Interviewer: What is the target?

Designer: Bacterial pullulanase, a starch-debranching enzyme, or possibly one domain of it. The site is mostly loops and strands, mixing aromatic and charged side chains.

Interviewer: The target sequence is: MYKKLLLAAIAAGSFALTGCASDGASAGAEGGADVFGAPIYLRGEMNDWNAQPQYLVKKVSDGVYVATAELKVDWAPYKFKFADSGWSAGTNFGYRDQPGVFEMGGEPVALNPKSVFEEVKVTPDADGEYDFYLDVTGEAPVTYVKKH

The starting design, a 94-residue helical minibinder, is: QSLLDDLEEQIERLLERAEAGKDYRRYWSRMLDYMEERYYQYKAQGGSEGEEDFAEIMEALVMIHYNASQDPQLLQSALRRLLERLRRLLRRSR

Predicted structure:
């Protein structure tokens, strides 16, 4: 499906990956742009769906990106996606399969890079900071959330 | 009730809430959850009529939602235009 098309497009545009800093500090690699073709942000109810610099994903290893956000249990559940600033098809990552719910400590949720309304849902078990992962190391992109 | 008719009703209720100056952000989030559930129920029952039009309106509605934190008057104008567009689609399909 289109997740494999995204991975193929990333591979075609990202074979210069060996030139990227592992920390994602390079301006040309910021937000995974060298891989995704555009900077990717965590976007959701925690930040009013805005593409803000503090929510730009950071590379933690090849194909694994993270953004950190404060969540409060009394707001939950939180809805989120990973997307470029323009919500472009191919870099608009929502859930692939229903129910699109990530259970804390549970299995990753598979993503669809051409999302419309498929927002991933997560319920924090305590107030605090959470790390939101975008992981494209496997056959399909996935997300999982860990308490920071 | 058809998928598009239900969507029209939900957008109308959302617009009414926004025009009344009520908190609409949590309401909008839950309304989108409702329409998502309605869509999958419709598809599970073998429904296909109006699906392309539904996707078109839903895509526009979601984009308005993602920009909802900007200007309340721009938000209401965008919702009114979307509602008018949906009503035109409904009249043509009758």
């Amino acid at each position: 499906m289109y997740k494999k098309l995204l991975l193929a497009a990333i591979a075609a545009g990202s074979f210069a990956l060996t030139g990227c800093a592992s920390d994602g500090a390079s301006a040309g690699a910021e937000g995974g742009a060298d891989v995704f073709g555009a900077p990717i942000y965590l976007r959701g109810e925690m930040n009013d769906w805005n593409a803000q610099p503090q929510y730009l994903v950071k590379k933690v290893s090849d194909g694994v990106y993270v953004a950190t956000a404060e969540l409060k249990v009394d707001w939950a559940p939180y809805k989120f996606k990973f997307a470029d600033s323009g919500w472009s098809a191919g870099t608009n990552f929502g859930y692939r399969d229903q129910p699109g719910v990530f259970e804390m400590g549970g299995e990753p949720v598979a993503l669809n890079p051409k999302s419309v309304f498929e927002e991933v849902k997560v319920t924090p078990d305590a107030d605090g900071e959470y790390d939101f992962y975008l992981d494209v190391t496997g056959e399909a992109p996935v997300t999982y959330v860990k308490k920071h | 009730q058809s998928l598009l008719d239900d969507l029209e009703e939900q957008i109308e209720r959302l617009l009414e809430r926004a025009e009344a100056g009520k908190d609409y952000r949590r309401y909008w989030s839950r309304m989108l959850d409702y329409m998502e559930e309605r869509y999958y129920q419709y598809k599970a029952q073998g429904g296909s009529e109006g699906e392309e039009d539904f996707a078109e309106i839903m895509e526009a509605l979601v984009m308005i939602h993602y920009n909802a934190s900007q200007d309340p008057q721009l938000l209401q104008s965008a919702l009114r235009r979307l509602l008018e567009r949906l009503r035109r689609l409904l009249r043509r399909s009758r």

Designer: Its second and third helices face the site. Every structure and outcome here is computed, with no measurements behind it.

Interviewer: How is predicted binding affected by S29E?

Designer: Very negatively. The binder's Ser29, on helix 2, hydrogen-bonds to target Glu45 and Lys79. With glutamate, no reliable pose emerges, perhaps because it is too long and repels Glu45.

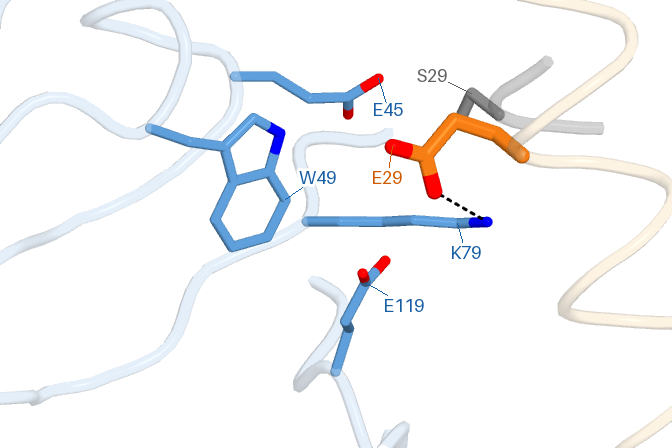
S29E near target Glu45, Trp49, Lys79 and Glu119, with the old side chain gray, the new one orange and target residues blue. Only one of the repeated predictions is pictured each time, with dashes for its possible hydrogen bonds; a bond that most other predictions lack is treated as absent in the text.

Interviewer: Gain, loss or no change from S29T?

Designer: A large predicted loss. Threonine still bonds to target Glu45, but only its backbone bond to Lys79 survives. The binder shifts, and its His65 leaves target Trp49. Even an extra methyl seems too much here.

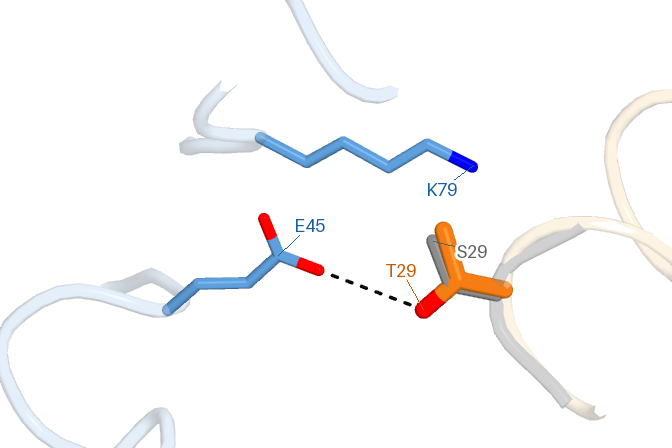
S29T with target Glu45 and Lys79.

Interviewer: Is the candidate with S29Y and E36D a stronger or weaker binder than the current lead?

Designer: Much weaker, by prediction, with no dependable placement. Tyrosine may overcrowd position 29. Further along helix 2, Glu36 touches target Tyr95 and Phe117 and pairs with Lys121, which shorter aspartate might not reach. Either edit could be responsible.

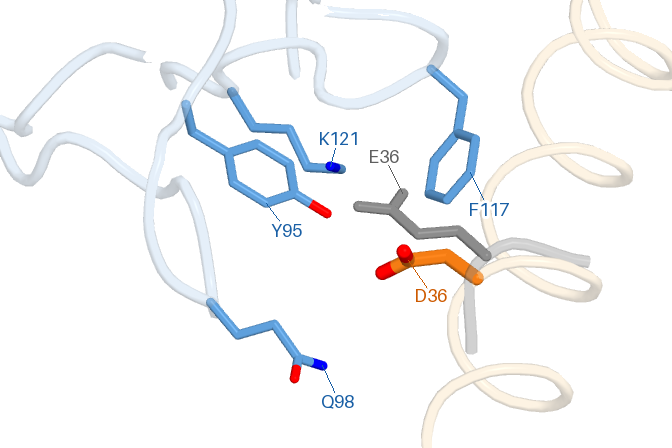
E36D with target Tyr95, Gln98, Phe117 and Lys121.

Interviewer: What do R26E and E36W together do to modelled binding?

Designer: They hurt it badly, leaving the pose uncertain. Arg26, on helix 2, hydrogen-bonds to the backbone of target Trp75, and glutamate cannot donate that bond. Tryptophan at 36 adds bulk and gives up the Lys121 salt bridge. Their effects can't be separated.

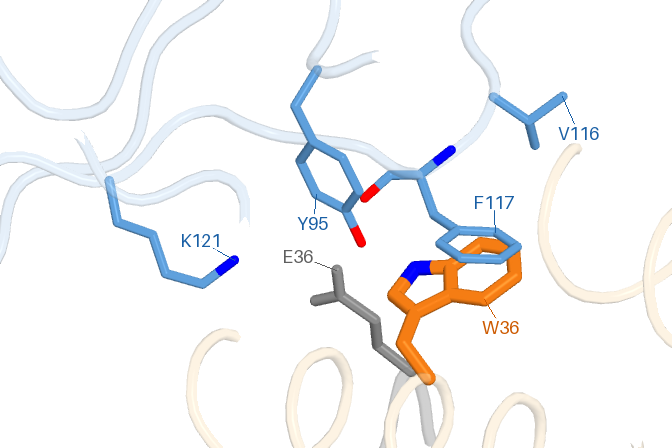
E36W with target Tyr95, Val116, Phe117 and Lys121.

Interviewer: Gain, loss or no change from Y66L?

Designer: A large predicted loss, with no convincing complex. Tyr66, on helix 3, rests against target Trp49 and Trp87 and hydrogen-bonds to Lys81 and Glu119. Leucine has neither ring nor hydroxyl, and both probably matter.

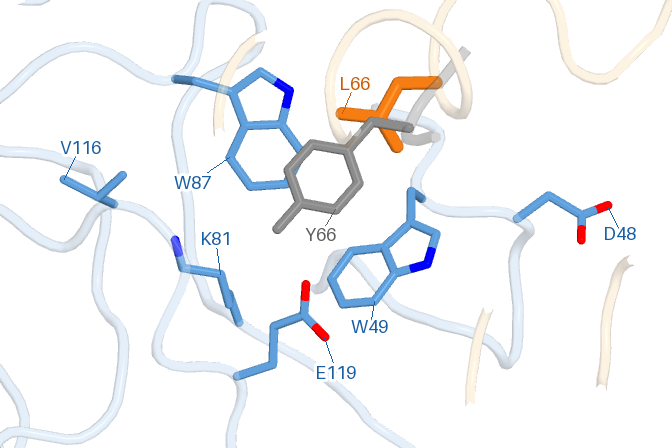
Y66L with target Asp48, Trp49, Lys81, Trp87, Val116 and Glu119.

Interviewer: Is the S69R candidate stronger or weaker?

Designer: Neither, it's predicted to be about level, and isn't kept. Ser69, in a binder loop, grazes target Asp48 and Asn50. Arginine forms a salt bridge with Asp48, but such a pair at the rim may be worth little.

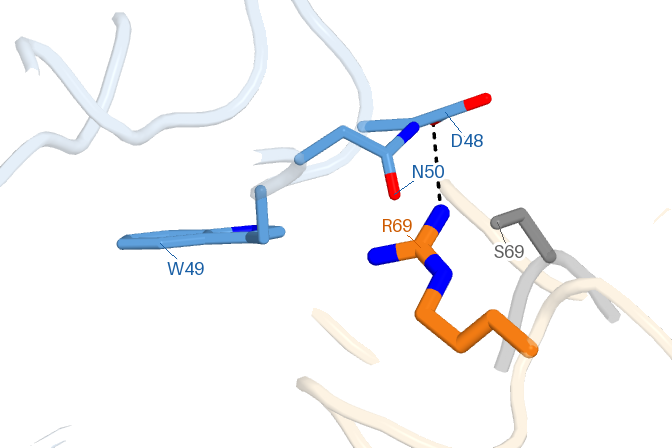
S69R with target Asp48, Trp49 and Asn50.

Interviewer: How is predicted binding affected by E36D with Y66V?

Designer: Very negatively, and the binder finds no settled position. Valine cannot reproduce tyrosine's aromatic packing or hydrogen bonds, though the shortened acid at 36 may contribute too.

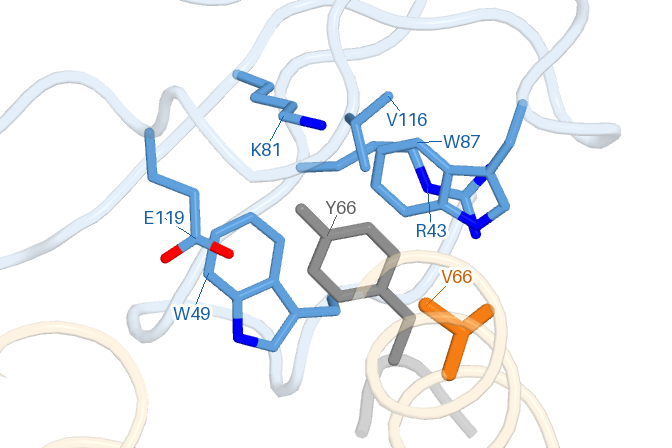
Y66V with target Arg43, Trp49, Lys81, Trp87, Val116 and Glu119.

Interviewer: Gain, loss or no change from E36A with A78D?

Designer: A predicted gain, so this becomes the current lead. Ala36 keeps contact with target Phe117 but releases Tyr95 and Lys121. The binder's Asp33 takes over the Lys121 salt bridge, despite nearing the like-charged Glu119, and its Tyr40 moves a hydrogen bond from target Tyr95 to Glu118. Position 78, on helix 4, has no steady target contact either way. That points toward E36A, but neither edit appears alone.

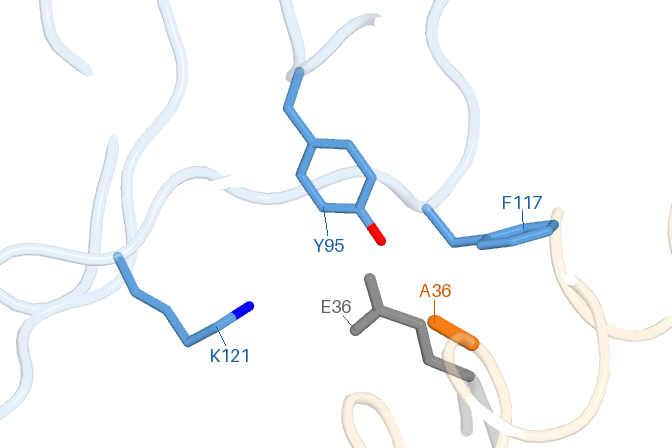
E36A with target Tyr95, Phe117 and Lys121.

Interviewer: Is M58I stronger or weaker than this new lead?

Designer: Weaker, in the prediction. Both side chains pack against target Phe117 from helix 3, but the binder's Asp33 loses its packing on Lys79, while its Leu32 meets Glu119. Branched isoleucine may fit less readily than flexible methionine.

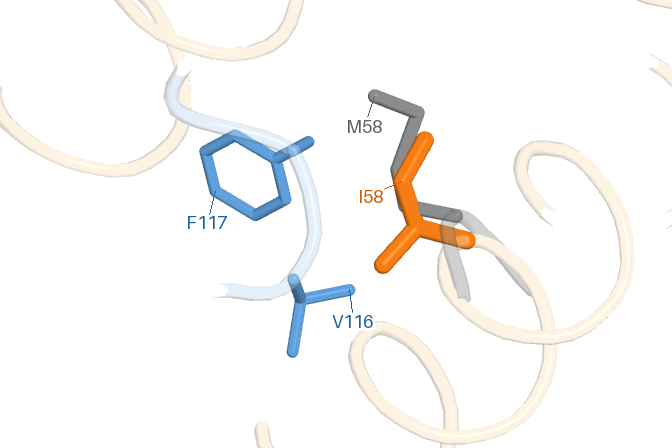
M58I with target Val116 and Phe117.

Interviewer: How does V62F affect modelled binding?

Designer: Very negatively. Val62, on helix 3, sits against target Phe117. Phenylalanine also reaches Glu119, while the binder's Tyr66 stops packing on that residue. The larger ring appears to intrude on its neighbor.

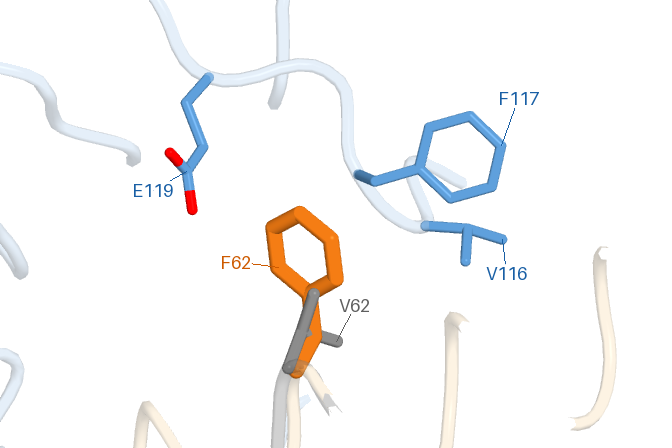
V62F with target Val116, Phe117 and Glu119.

Interviewer: Gain, loss or no change from Y40G?

Designer: A large predicted loss, without a trustworthy pose. Tyr40, on helix 2, covers target Gln98, Phe117 and Glu118 and hydrogen-bonds to the last. Glycine removes all that and may loosen the helix.

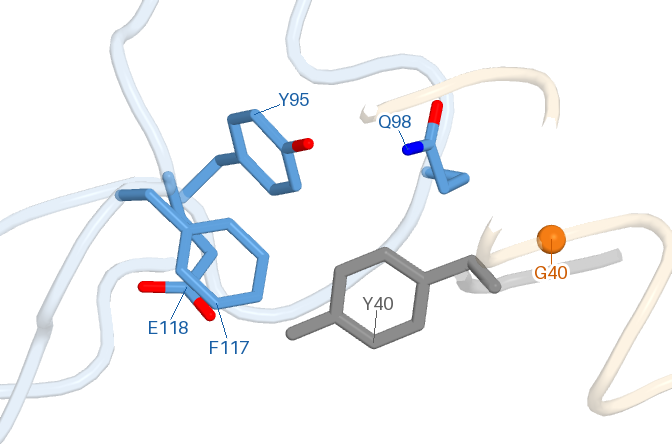
Y40G with target Tyr95, Gln98, Phe117 and Glu118.

Interviewer: Is the candidate with R26E and H65V stronger or weaker?

Designer: Predicted to be much weaker. Position 26 loses its packing and backbone bond with target Trp75, and position 65, on helix 3, loses its faint contact with Trp49. The binder shifts, breaking helix 3 contacts with target Val116, Phe117 and Lys81. Repulsion from the target's nearby Asp74 is plausible, but either edit could contribute.

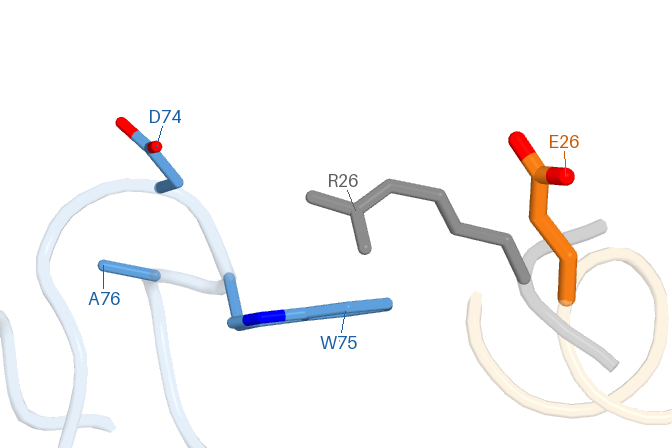
R26E with target Asp74, Trp75 and Ala76.

Interviewer: How is predicted binding affected by E59L?

Designer: Negatively. Leucine packs on target Val116 from helix 3, as glutamate does. Yet over on helix 2, Arg26 lets go of target Trp75 and Ser29 loses its bond to Glu45. The local contact doesn't explain those distant changes.

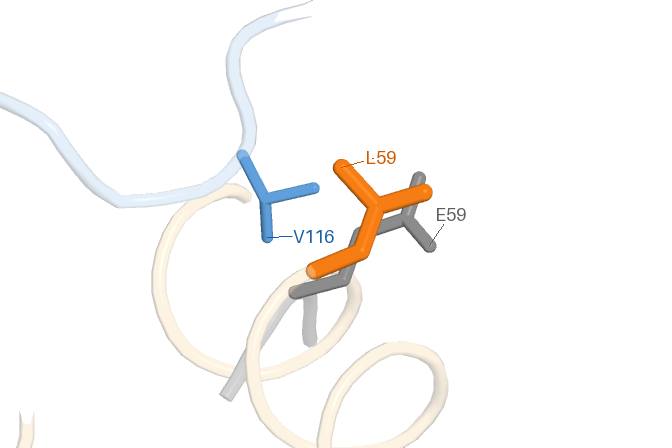
E59L with target Val116.

Interviewer: Gain, loss or no change from Y66I?

Designer: A large predicted loss, with the binding arrangement unresolved. As with leucine, hydrophobicity alone seems insufficient between the target's tryptophans and its charged Lys81 and Glu119.

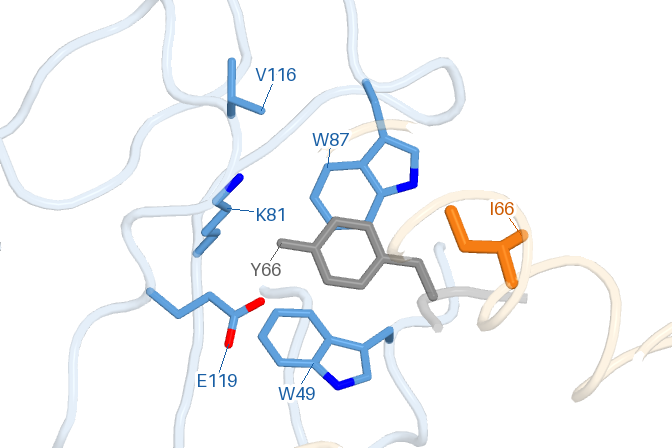
Y66I with target Trp49, Lys81, Trp87, Val116 and Glu119.

Interviewer: Is the H65R candidate stronger or weaker?

Designer: Stronger, by prediction, and it becomes the current lead. Histidine only brushes target Trp49. Arginine packs against it and forms salt bridges with Glu45 and Glu119, apparently outweighing the nearby positive charge of Lys79. The binder's Arg26 also gains a bond to the backbone of target Asp74, and its Asp33 no longer sits close to Glu119.

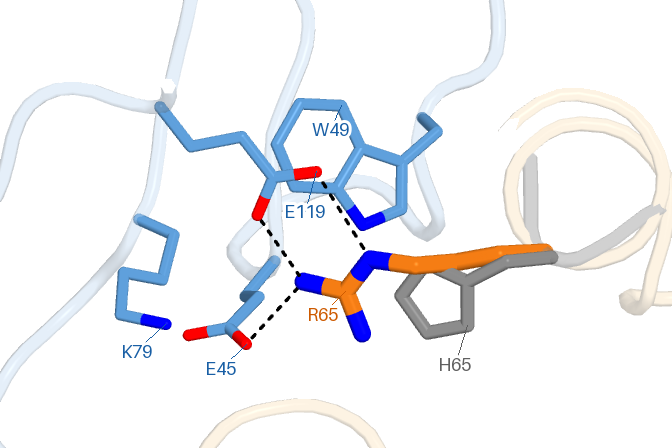
H65R with target Glu45, Trp49, Lys79 and Glu119.

Interviewer: How does R81E affect modelled binding?

Designer: It doesn't, really, and the current lead stays. This helix 4 position makes no lasting target contact with either charge, which probably explains the indifference.

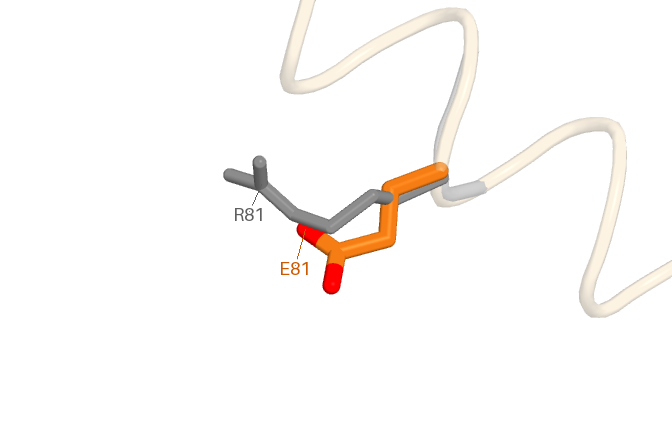
R81E, with no target residue close enough to draw.

Interviewer: Gain, loss or no change from R25K with P72A?

Designer: Essentially no predicted change, so neither is kept. In the current lead, Arg25 on helix 2 only skims target Asp48 and Trp75, whereas lysine forms a salt bridge with Asp48. Position 72, on helix 4, stays off the interface. Again, pairing with Asp48 brings no evident benefit.

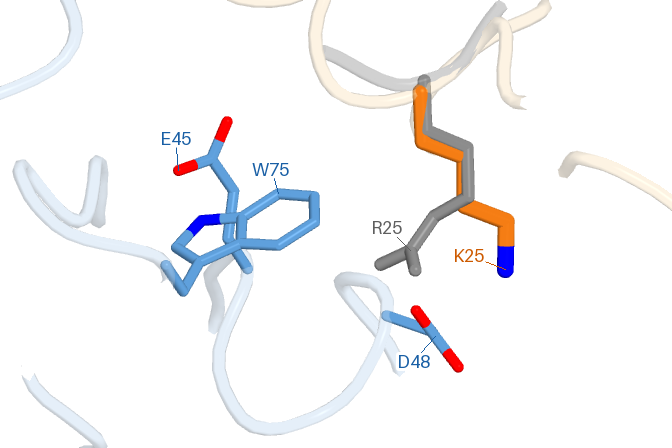
R25K with target Glu45, Asp48 and Trp75.

Interviewer: Is the candidate with V62T and R85E stronger or weaker?

Designer: Weaker, as modelled, and the pose moves. Threonine trades valine's packing on target Phe117 for glancing contact, perhaps because its hydroxyl suits that ring poorly. Position 85, on helix 4, goes from no steady contact to touching target Leu6, outside the site. Neither edit is isolated.

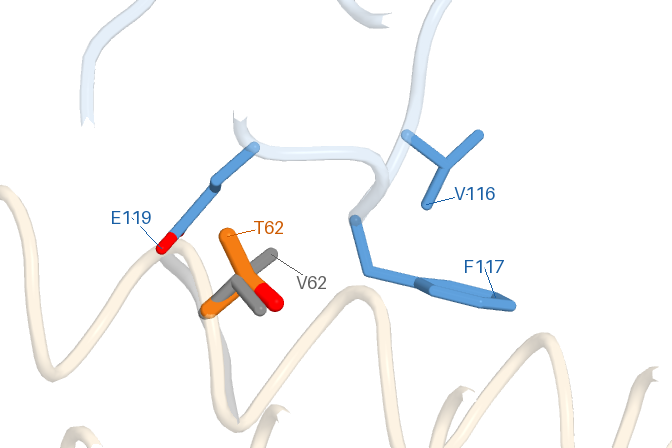
V62T with target Val116, Phe117 and Glu119.

Interviewer: Which design is best overall?

Designer: The one carrying E36A, A78D and H65R, predicted to bind far better than the start, with a confidently modelled interface. Its sequence is: QSLLDDLEEQIERLLERAEAGKDYRRYWSRMLDYMAERYYQYKAQGGSEGEEDFAEIMEALVMIRYNASQDPQLLQSDLRRLLERLRRLLRRSR

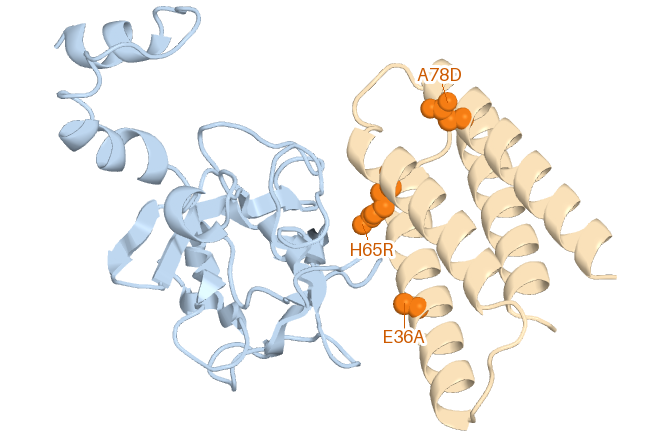
The final complex, with the target pale blue, the binder pale orange and side chains that differ from the start as orange spheres.

Interviewer: What does this target want from a binder?

Designer: The predictions favor a close hydrophobic fit around target Phe117, supplied by the binder's Ala36, Tyr39, Tyr40, Phe54, Met58 and Val62. They favor tyrosine at 66, packing against the target's tryptophans while hydrogen-bonding to Lys81 and Glu119, and a long positive side chain at 65 to bridge Glu45 and Glu119. On helix 2, they favor a small serine at 29, with Asp33 pairing with target Lys79 and Lys121, and Arg26 bonding to the backbone of Asp74 and Trp75.

They disfavor larger residues at 29, a bulky ring at 62, isoleucine at 58, leucine at 59, glycine at 40 and aliphatic replacements at 66. Glutamate at 26 and threonine at 62 are suspect, though seen only alongside other edits. Salt bridges to target Asp48 appear to add little, so the predictions favor placing charge where it can also pack into the interface, as Arg65 does.